Client: The target is an HPt domain-containing protein from Chromatiaceae, possibly just one domain of it: MTTADIKAIHDPDLALARAGGRADVRDGTLIGLLDLLDDPTRGGLLLDVDRYSRETAVCREAAHRAVGVARQAATPQLEALLVALEEALAAGDLAAAARWGQRLPAAVEAVCTVLGGNGSSGQMSD

The starting design is an 81-residue minibinder: MTREEIRKKLKELVDEFFDVIKNGESPEDAKEEFRDLYDEVVSEEDDEELLDYMDDARAAVGKDSPYVIIALIYEAVDYLS

In silico complex, binder last:
């Protein structure tokens, strides 16, 4: 995996710039993104594609919110996937939404892997 | 409120949430200030895209995660820039 491939998953220099030069905010934003997507009451519902047809508007809103956090955390691949998912949900294209959503667990895991491999130094409190 | 006034208040709120993180303070005063701003913006503004960003930040305020709140306020600030 090249440096360019790793930056497409998480770009720590861009994330630092977006955090105003504050490494603790950079790291906290990334952890916050992952926590958001792990919580089924907020963004985690997006990992359950069966909910898209039952709760299309709620899923679209959750996707829009997750796009914003992914952008600020500088996770371009995850951001692009969430944008595609949000657009499909907004269009009512549930087949396309399901196809994009099925990729979401692997994209989240890729971020987790890069975070672990980068040895994230900004440990959050408890 | 003008667009520039909203943007300025959002940036001030970001600074307050930074202080919450830095000092380990309770976020409740900053959250209440955001809710007041949100209520004013929703009552006065017709810009649907701004309202989408404000709704994102409003949802995050309920979760008590200052990092996510800051990120979503920045999305609104960036939109207003």
């Amino acid at each position: 995996m090249t440096t360019a491939d790793i930056k497409a998953i998480h770009d720590p220099d861009l994330a630092l710039a977006r955090a105003g030069g504050r490494a603790d905010v950079r790291d906290g934003t990334l952890i916050g993104l992952l926590d958001l997507l792990d919580d089924p009451t907020r963004g985690g519902l997006l990992l359950d594609v069966d909910r898209y047809s039952r709760e299309t508007a709620v899923c679209r809103e959750a996707a829009h919110r997750a796009v914003g956090v992914a952008r600020q955390a500088a996770t371009p691949q995850l951001e692009a996937l969430l944008v595609a998912l949000e657009e499909a949900l907004a269009a009512g294209d549930l087949a396309a939404a399901a196809r994009w959503g099925q990729r979401l667990p692997a994209a989240v895991e890729a971020v987790c892997t890069v975070l672990g491999g980068n040895g994230s130094s900004g440990q959050m409190s408890d | 409120m003008t667009r520039e006034e909203i943007r300025k208040k959002l940036k001030e709120l970001v600074d307050e949430f930074f202080d919450v993180i830095k000092n380990g303070e309770s976020p409740e005063d900053a959250k209440e200030e955001f809710r007041d701003l949100y209520d004013e913006v929703v009552s006065e503004e017709d810009d649907e895209e701004l309202l989408d960003y404000m709704d994102d930040a409003r949802a995050a305020v309920g979760k008590d995660s200052p990092y996510v709140i800051i990120a979503l306020i920045y999305e609104a600030v960036d939109y207003l820039s």

How does it sit on the target?

Consultant: All structures and binding effects here are computed predictions, not laboratory measurements. Binder helix 4 lies across the target's helices, with Tyr67 against target Val25 and Gly28, Val68 over target Gly32, and Leu72 against target Arg65, Gly68 and Val69. Binder Ala71, Glu75 and Asp78 meet target Gln72, and Glu75 forms a salt bridge with target Arg71.

On helix 1, binder Phe18 rests against target Arg22 and Val25. On helix 3, binder Tyr53, Asp56 and Ala59 together cover target His64 and Arg65, while the binder's loop residue Lys63 reaches target Arg42.

Client: Step 1 makes F18E, V68L and L72H in the binder. What happens?

Consultant: A large predicted loss. The binder can no longer be placed reliably. Two hydrophobic contacts become polar, and the side chain over target Gly32 grows. Any of these could be responsible.

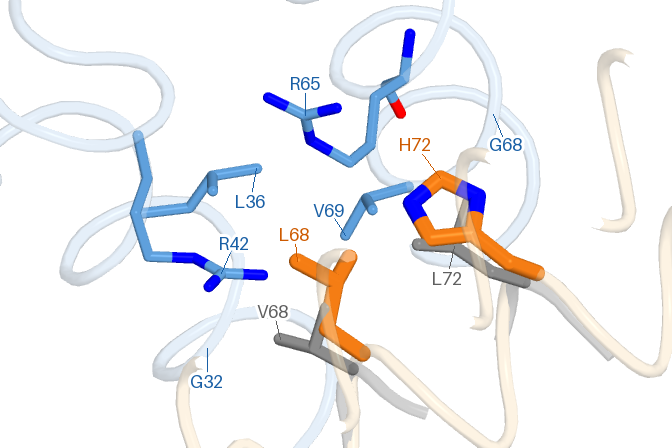
L72H and V68L are overlaid on the earlier pose, with old side chains gray, new ones orange, and target residues, including Gly32, Arg65 and Val69, blue. Dashes in these pictures mark polar contacts in a single prediction; the description keeps to bonds found in a majority of the models.

Client: Step 2 tries Y67Q, A71Q and E75Q.

Consultant: The predicted effect is strongly negative, with no dependable placement. Gln75 lacks the charge that paired with target Arg71, and Gln71 may crowd target Gln72. Losing the ring at binder position 67 could also contribute.

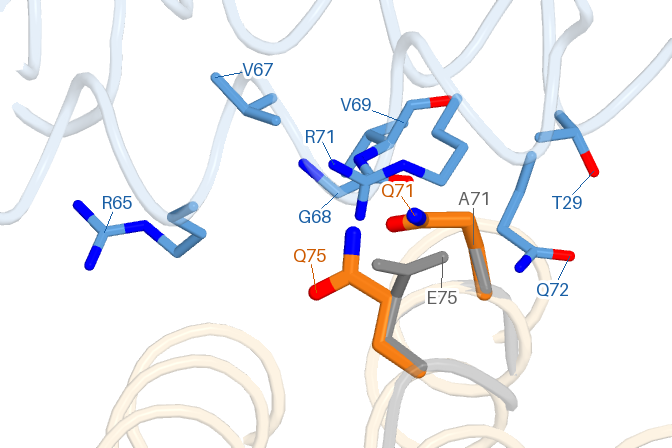
E75Q and A71Q are overlaid on the earlier pose near target Arg71 and Gln72.

Client: What about Y67E and V68E in step 3?

Consultant: They are predicted to impair binding severely, leaving the pose uncertain. The original residues covered target Val25, Gly28 and Gly32, which offer no positive charge, so burying carboxylates there is probably costly.

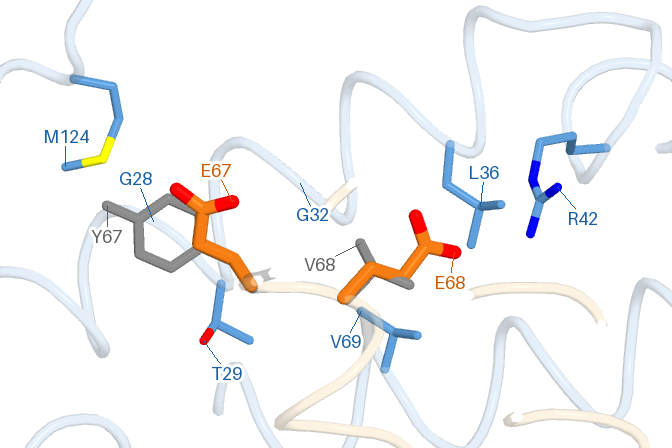
Y67E and V68E are overlaid on the earlier pose near target Gly28 and Gly32.

Client: Step 4 is K8E, D19E and V77I.

Consultant: Predicted binding is essentially unchanged. These positions on binder helices 1 and 4 make no steady target contact before or after. Binder Glu75 adds packing against target Arg71, but the start remains the running best.

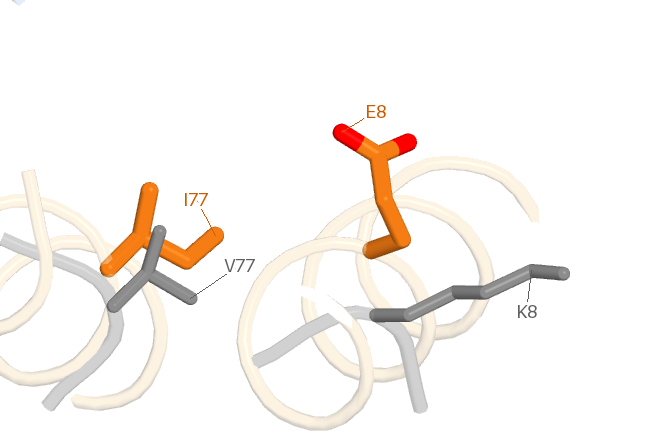
K8E and V77I are shown with no target residue close enough to draw.

Client: And step 5, with F18V, A60S and L72P?

Consultant: A large predicted loss, without a trustworthy pose. Proline probably distorts binder helix 4 where Leu72 met the target, and valine offers target Arg22 and Val25 less surface than phenylalanine. Binder Ala60 had no steady contact.

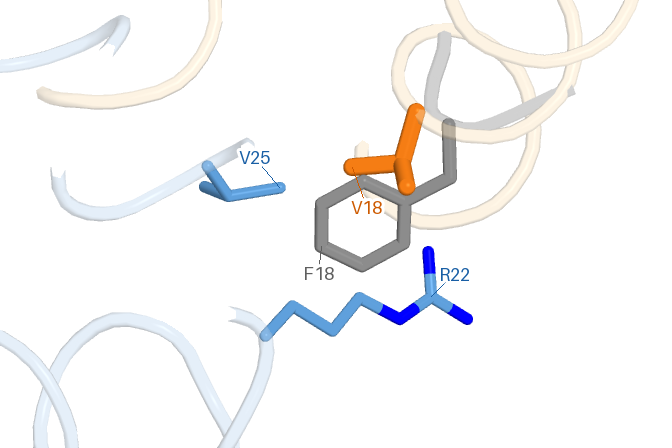
F18V is overlaid on the earlier pose beside target Arg22 and Val25.

Client: Step 6 makes A59S, A60L and G62Y on helix 3.

Consultant: These are predicted to impair binding greatly, and no clear placement emerges. Only binder Ala59 touched the target steadily, at its Arg65. Added bulk at the other two positions might disturb the binder's own structure, but the contacts cannot settle that.

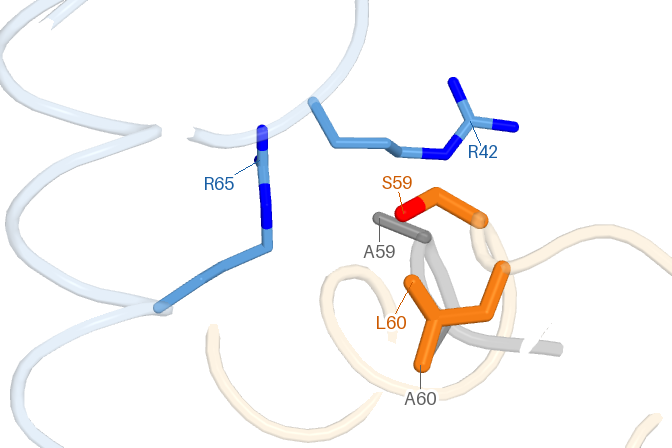
A59S and A60L appear with target Arg42 and Arg65.

Client: What does K63Y do in step 7?

Consultant: The predicted effect is neutral, so the start stays. Tyrosine leans against target Arg42 as lysine did, suggesting that this loop position does not need a positive charge.

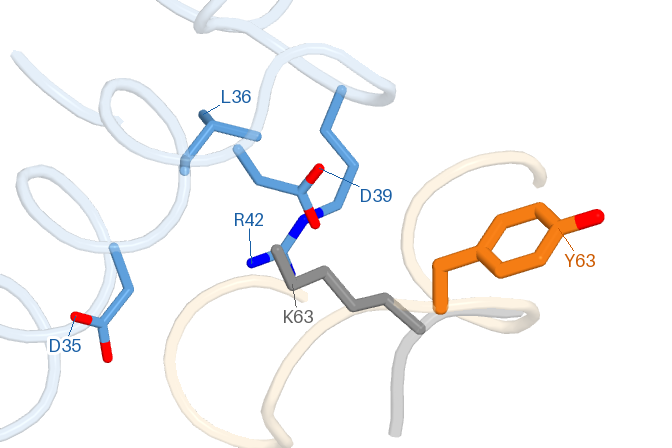
K63Y appears with target Asp35, Leu36, Asp39 and Arg42.

Client: Step 8 combines K8E, K63Q and Y67H.

Consultant: They are predicted to improve binding, and all three enter the running best. Binder Gln63 makes a backbone hydrogen bond with target Arg42. Binder His67 keeps target Gly28 and trades target Val25 for Ile31, while binder Glu8 makes no steady contact.

Elsewhere, binder Asp64 gains a salt bridge with target Arg65, which loses its packing with binder Asp56 and Ala59. Binder Ile70 reaches target Val25, and binder Ala71 moves from target Gln72 to Thr29. The new polar interactions may help, but no single edit can take the credit.

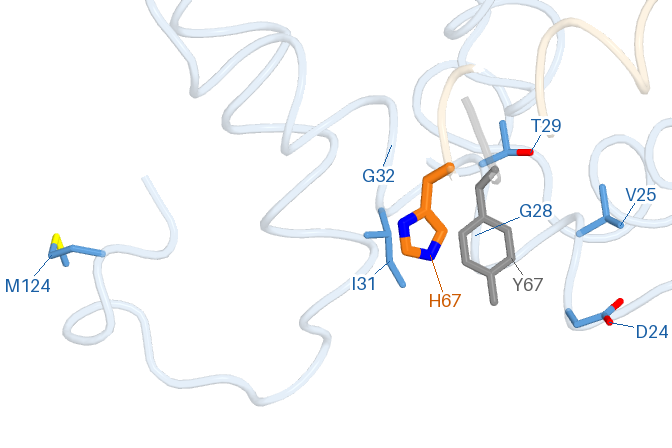
Y67H appears with target Val25, Gly28 and Ile31.

Client: Step 9 applies V68A to that design.

Consultant: A large predicted loss from this edit alone, with no reliable pose. Binder Val68 covered target Gly32. Glycine leaves a shallow hollow on a helix, which valine plausibly fills and alanine is too short to reach.

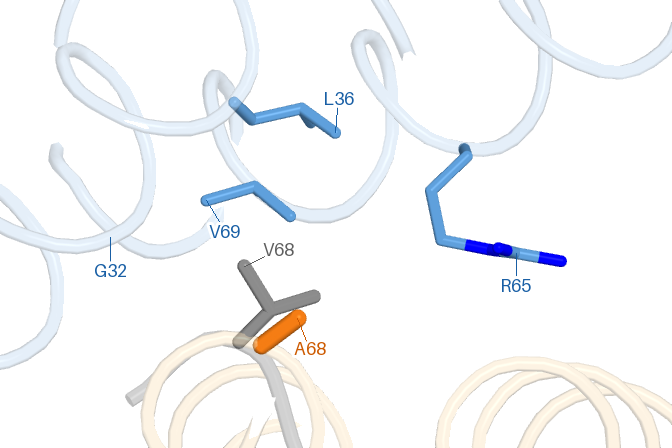
V68A is overlaid on the earlier pose near target Gly32, Leu36 and Val69.

Client: Step 10 puts V68A together with E75Y and D78N.

Consultant: The predicted effect is again strongly negative, and the placement is unresolved. Tyr75 cannot keep the salt bridge to target Arg71, while binder Asp78 only grazed target Ala17 and Arg18. V68A could explain the loss by itself, so this says little about the other edits.

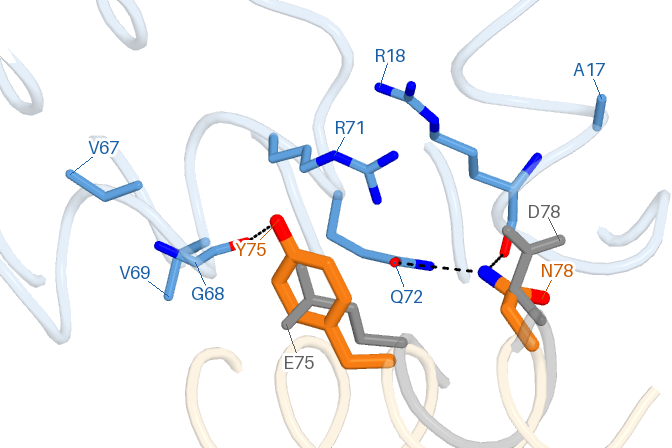
E75Y and D78N appear with target Ala17, Arg18, Arg71 and Gln72.

Client: How do D15T and Y53F fare in step 11?

Consultant: They are predicted to impair binding sharply, with no convincing pose. In the running best, Asp15 on helix 1 forms a salt bridge with target Arg22, whereas binder Tyr53 just brushes target Arg71. Losing the charge pair is a plausible cause, though it is not isolated.

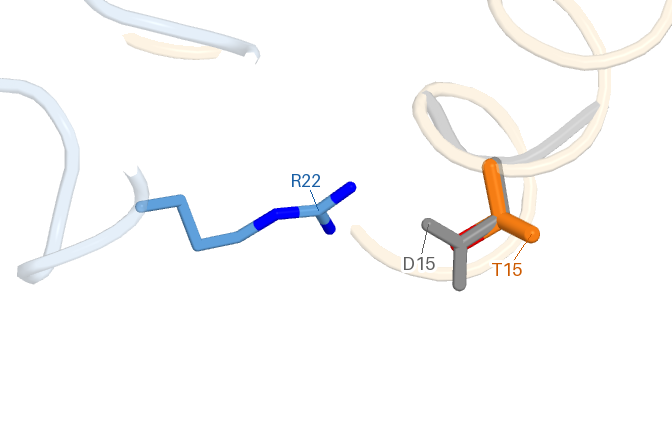
D15T is overlaid on the earlier pose beside target Arg22.

Client: Step 12 is D15R, H67L and Y74L.

Consultant: A large predicted loss, and the binder's position becomes uncertain. Binder Arg15 would probably repel target Arg22. Leucines also replace two binder rings: His67, against target Gly28 and Ile31, and Tyr74, against target Ala19 and Val25.

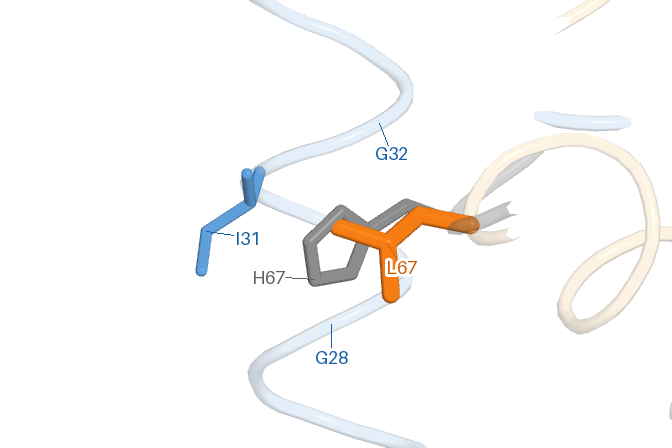
H67L is overlaid on the earlier pose near target Gly28, Ile31 and Gly32.

Client: What about F18L and G62E in step 13?

Consultant: The predicted effect is strongly negative. Binder Phe18 touched target Asp24 and Val25, but leucine keeps only Asp24. Binder Ile70 also loses target Val25, and binder Glu62 makes no steady contact. Uncovering that valine may outweigh the new hydrogen bond from binder Gln63 to target Arg65 and the new contact between binder His67 and target Gly32.

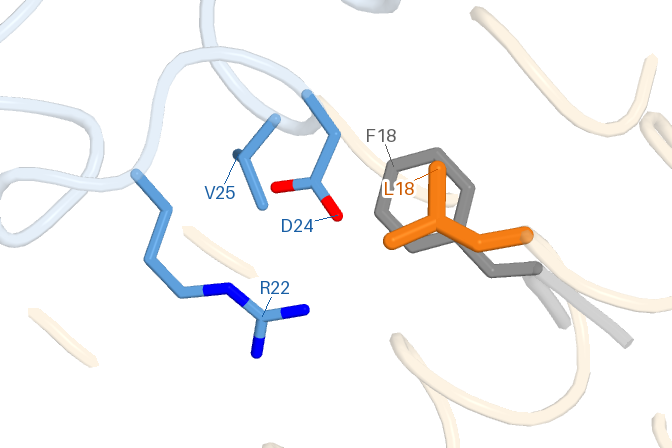
F18L appears with target Arg22, Asp24 and Val25.

Client: Step 14 makes V20I and Y74Q.

Consultant: A predicted gain, and both edits join the running best. Position 20, on helix 1, has no steady target contact with either side chain. On helix 4, Tyr74 lay against target Ala19 and Val25, whereas Gln74 meets target Gln72, and the pose shifts.

Binder Phe18 trades target Asp24 for Arg22, and binder Tyr53 and Asp56 regain target His64 and Arg65, respectively. The salt bridge from binder Asp15 and the backbone hydrogen bond at binder Gln63 disappear. The benefit may come from the overall reseating, and the two edits cannot be separated.

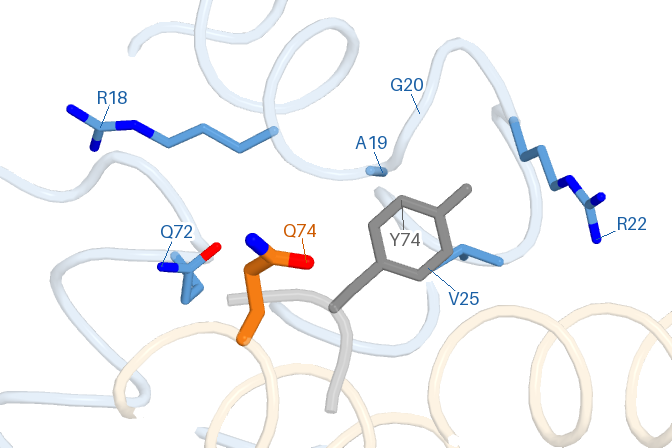
Y74Q appears with target Ala19, Val25 and Gln72.

Client: Step 15 tries A71Y and Q74S.

Consultant: These are predicted to impair binding heavily, leaving no credible placement. Both original residues touched target Gln72. Tyrosine may be too large for alanine's space, and serine too short to keep glutamine's contact.

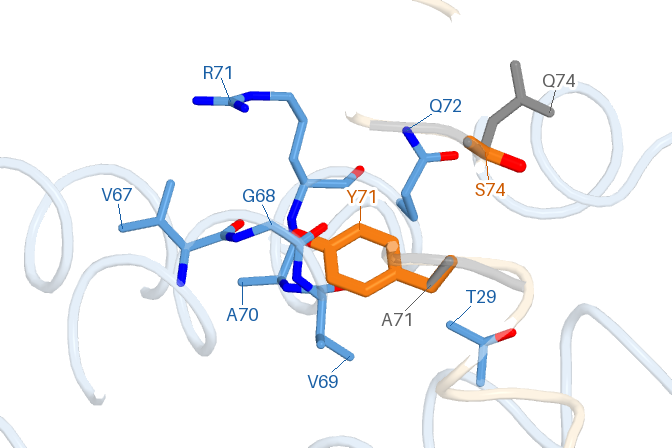
A71Y and Q74S are overlaid on the earlier pose near target Thr29, Val69 and Gln72.

Client: And I70V in step 16?

Consultant: The predicted effect is positive, so it enters the running best. In this pose, neither side chain at this helix 4 position contacts the target steadily. Binder Ile21 gains target Asp24 and Val25, while binder His67 loses that valine. Removing a methyl group may let helix 1 settle closer, an indirect effect.

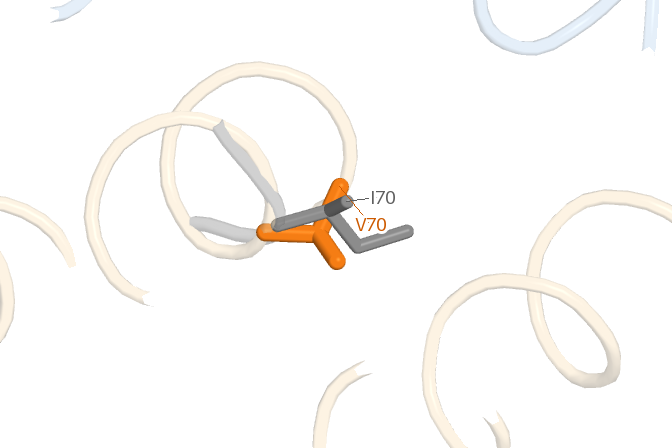
I70V is shown with no target residue close enough to draw.

Client: Which design is best overall?

Consultant: The one carrying K8E, V20I, K63Q, Y67H, I70V and Y74Q, a large predicted gain over the start with a confidently modelled interface: MTREEIREKLKELVDEFFDIIKNGESPEDAKEEFRDLYDEVVSEEDDEELLDYMDDARAAVGQDSPHVIVALIQEAVDYLS

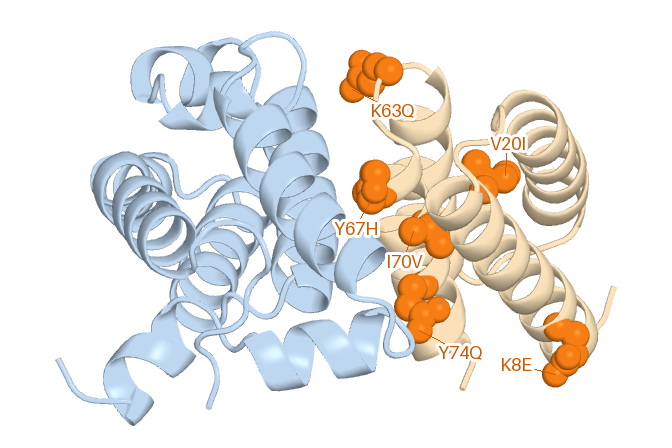
The final complex shows the target in pale blue and the binder in pale orange, with side chains changed from the start as orange spheres.

Client: What does this target want from a binder?

Consultant: The predictions favor closely fitted hydrophobic side chains over its helical glycines: binder Val68 on target Gly32, and binder Leu72 on target Gly68 and Val69. Val68 has the clearest evidence, since it was changed alone. They also favor a ring at binder position 67 over target Gly28, and binder Phe18 and Ile21 covering target Val25.

Around that center, acidic side chains suit the target's arginines. In the final model, binder Asp19, Asp52, Asp64 and Glu75 pair with target Arg22, Arg60, Arg42 and Arg71, respectively. Binder Tyr53 and Asp56 hold target His64, while the binder's small Ala71 and polar Gln74, Glu75 and Asp78 surround target Gln72. Binder position 63 appears tolerant.

The predictions argue against shrinking binder Val68. More tentatively, because those edits came in groups, they disfavor charges at binder positions 67 and 68, proline in helix 4, bulk at 71, a smaller side chain at 18, and losing the acid at 75.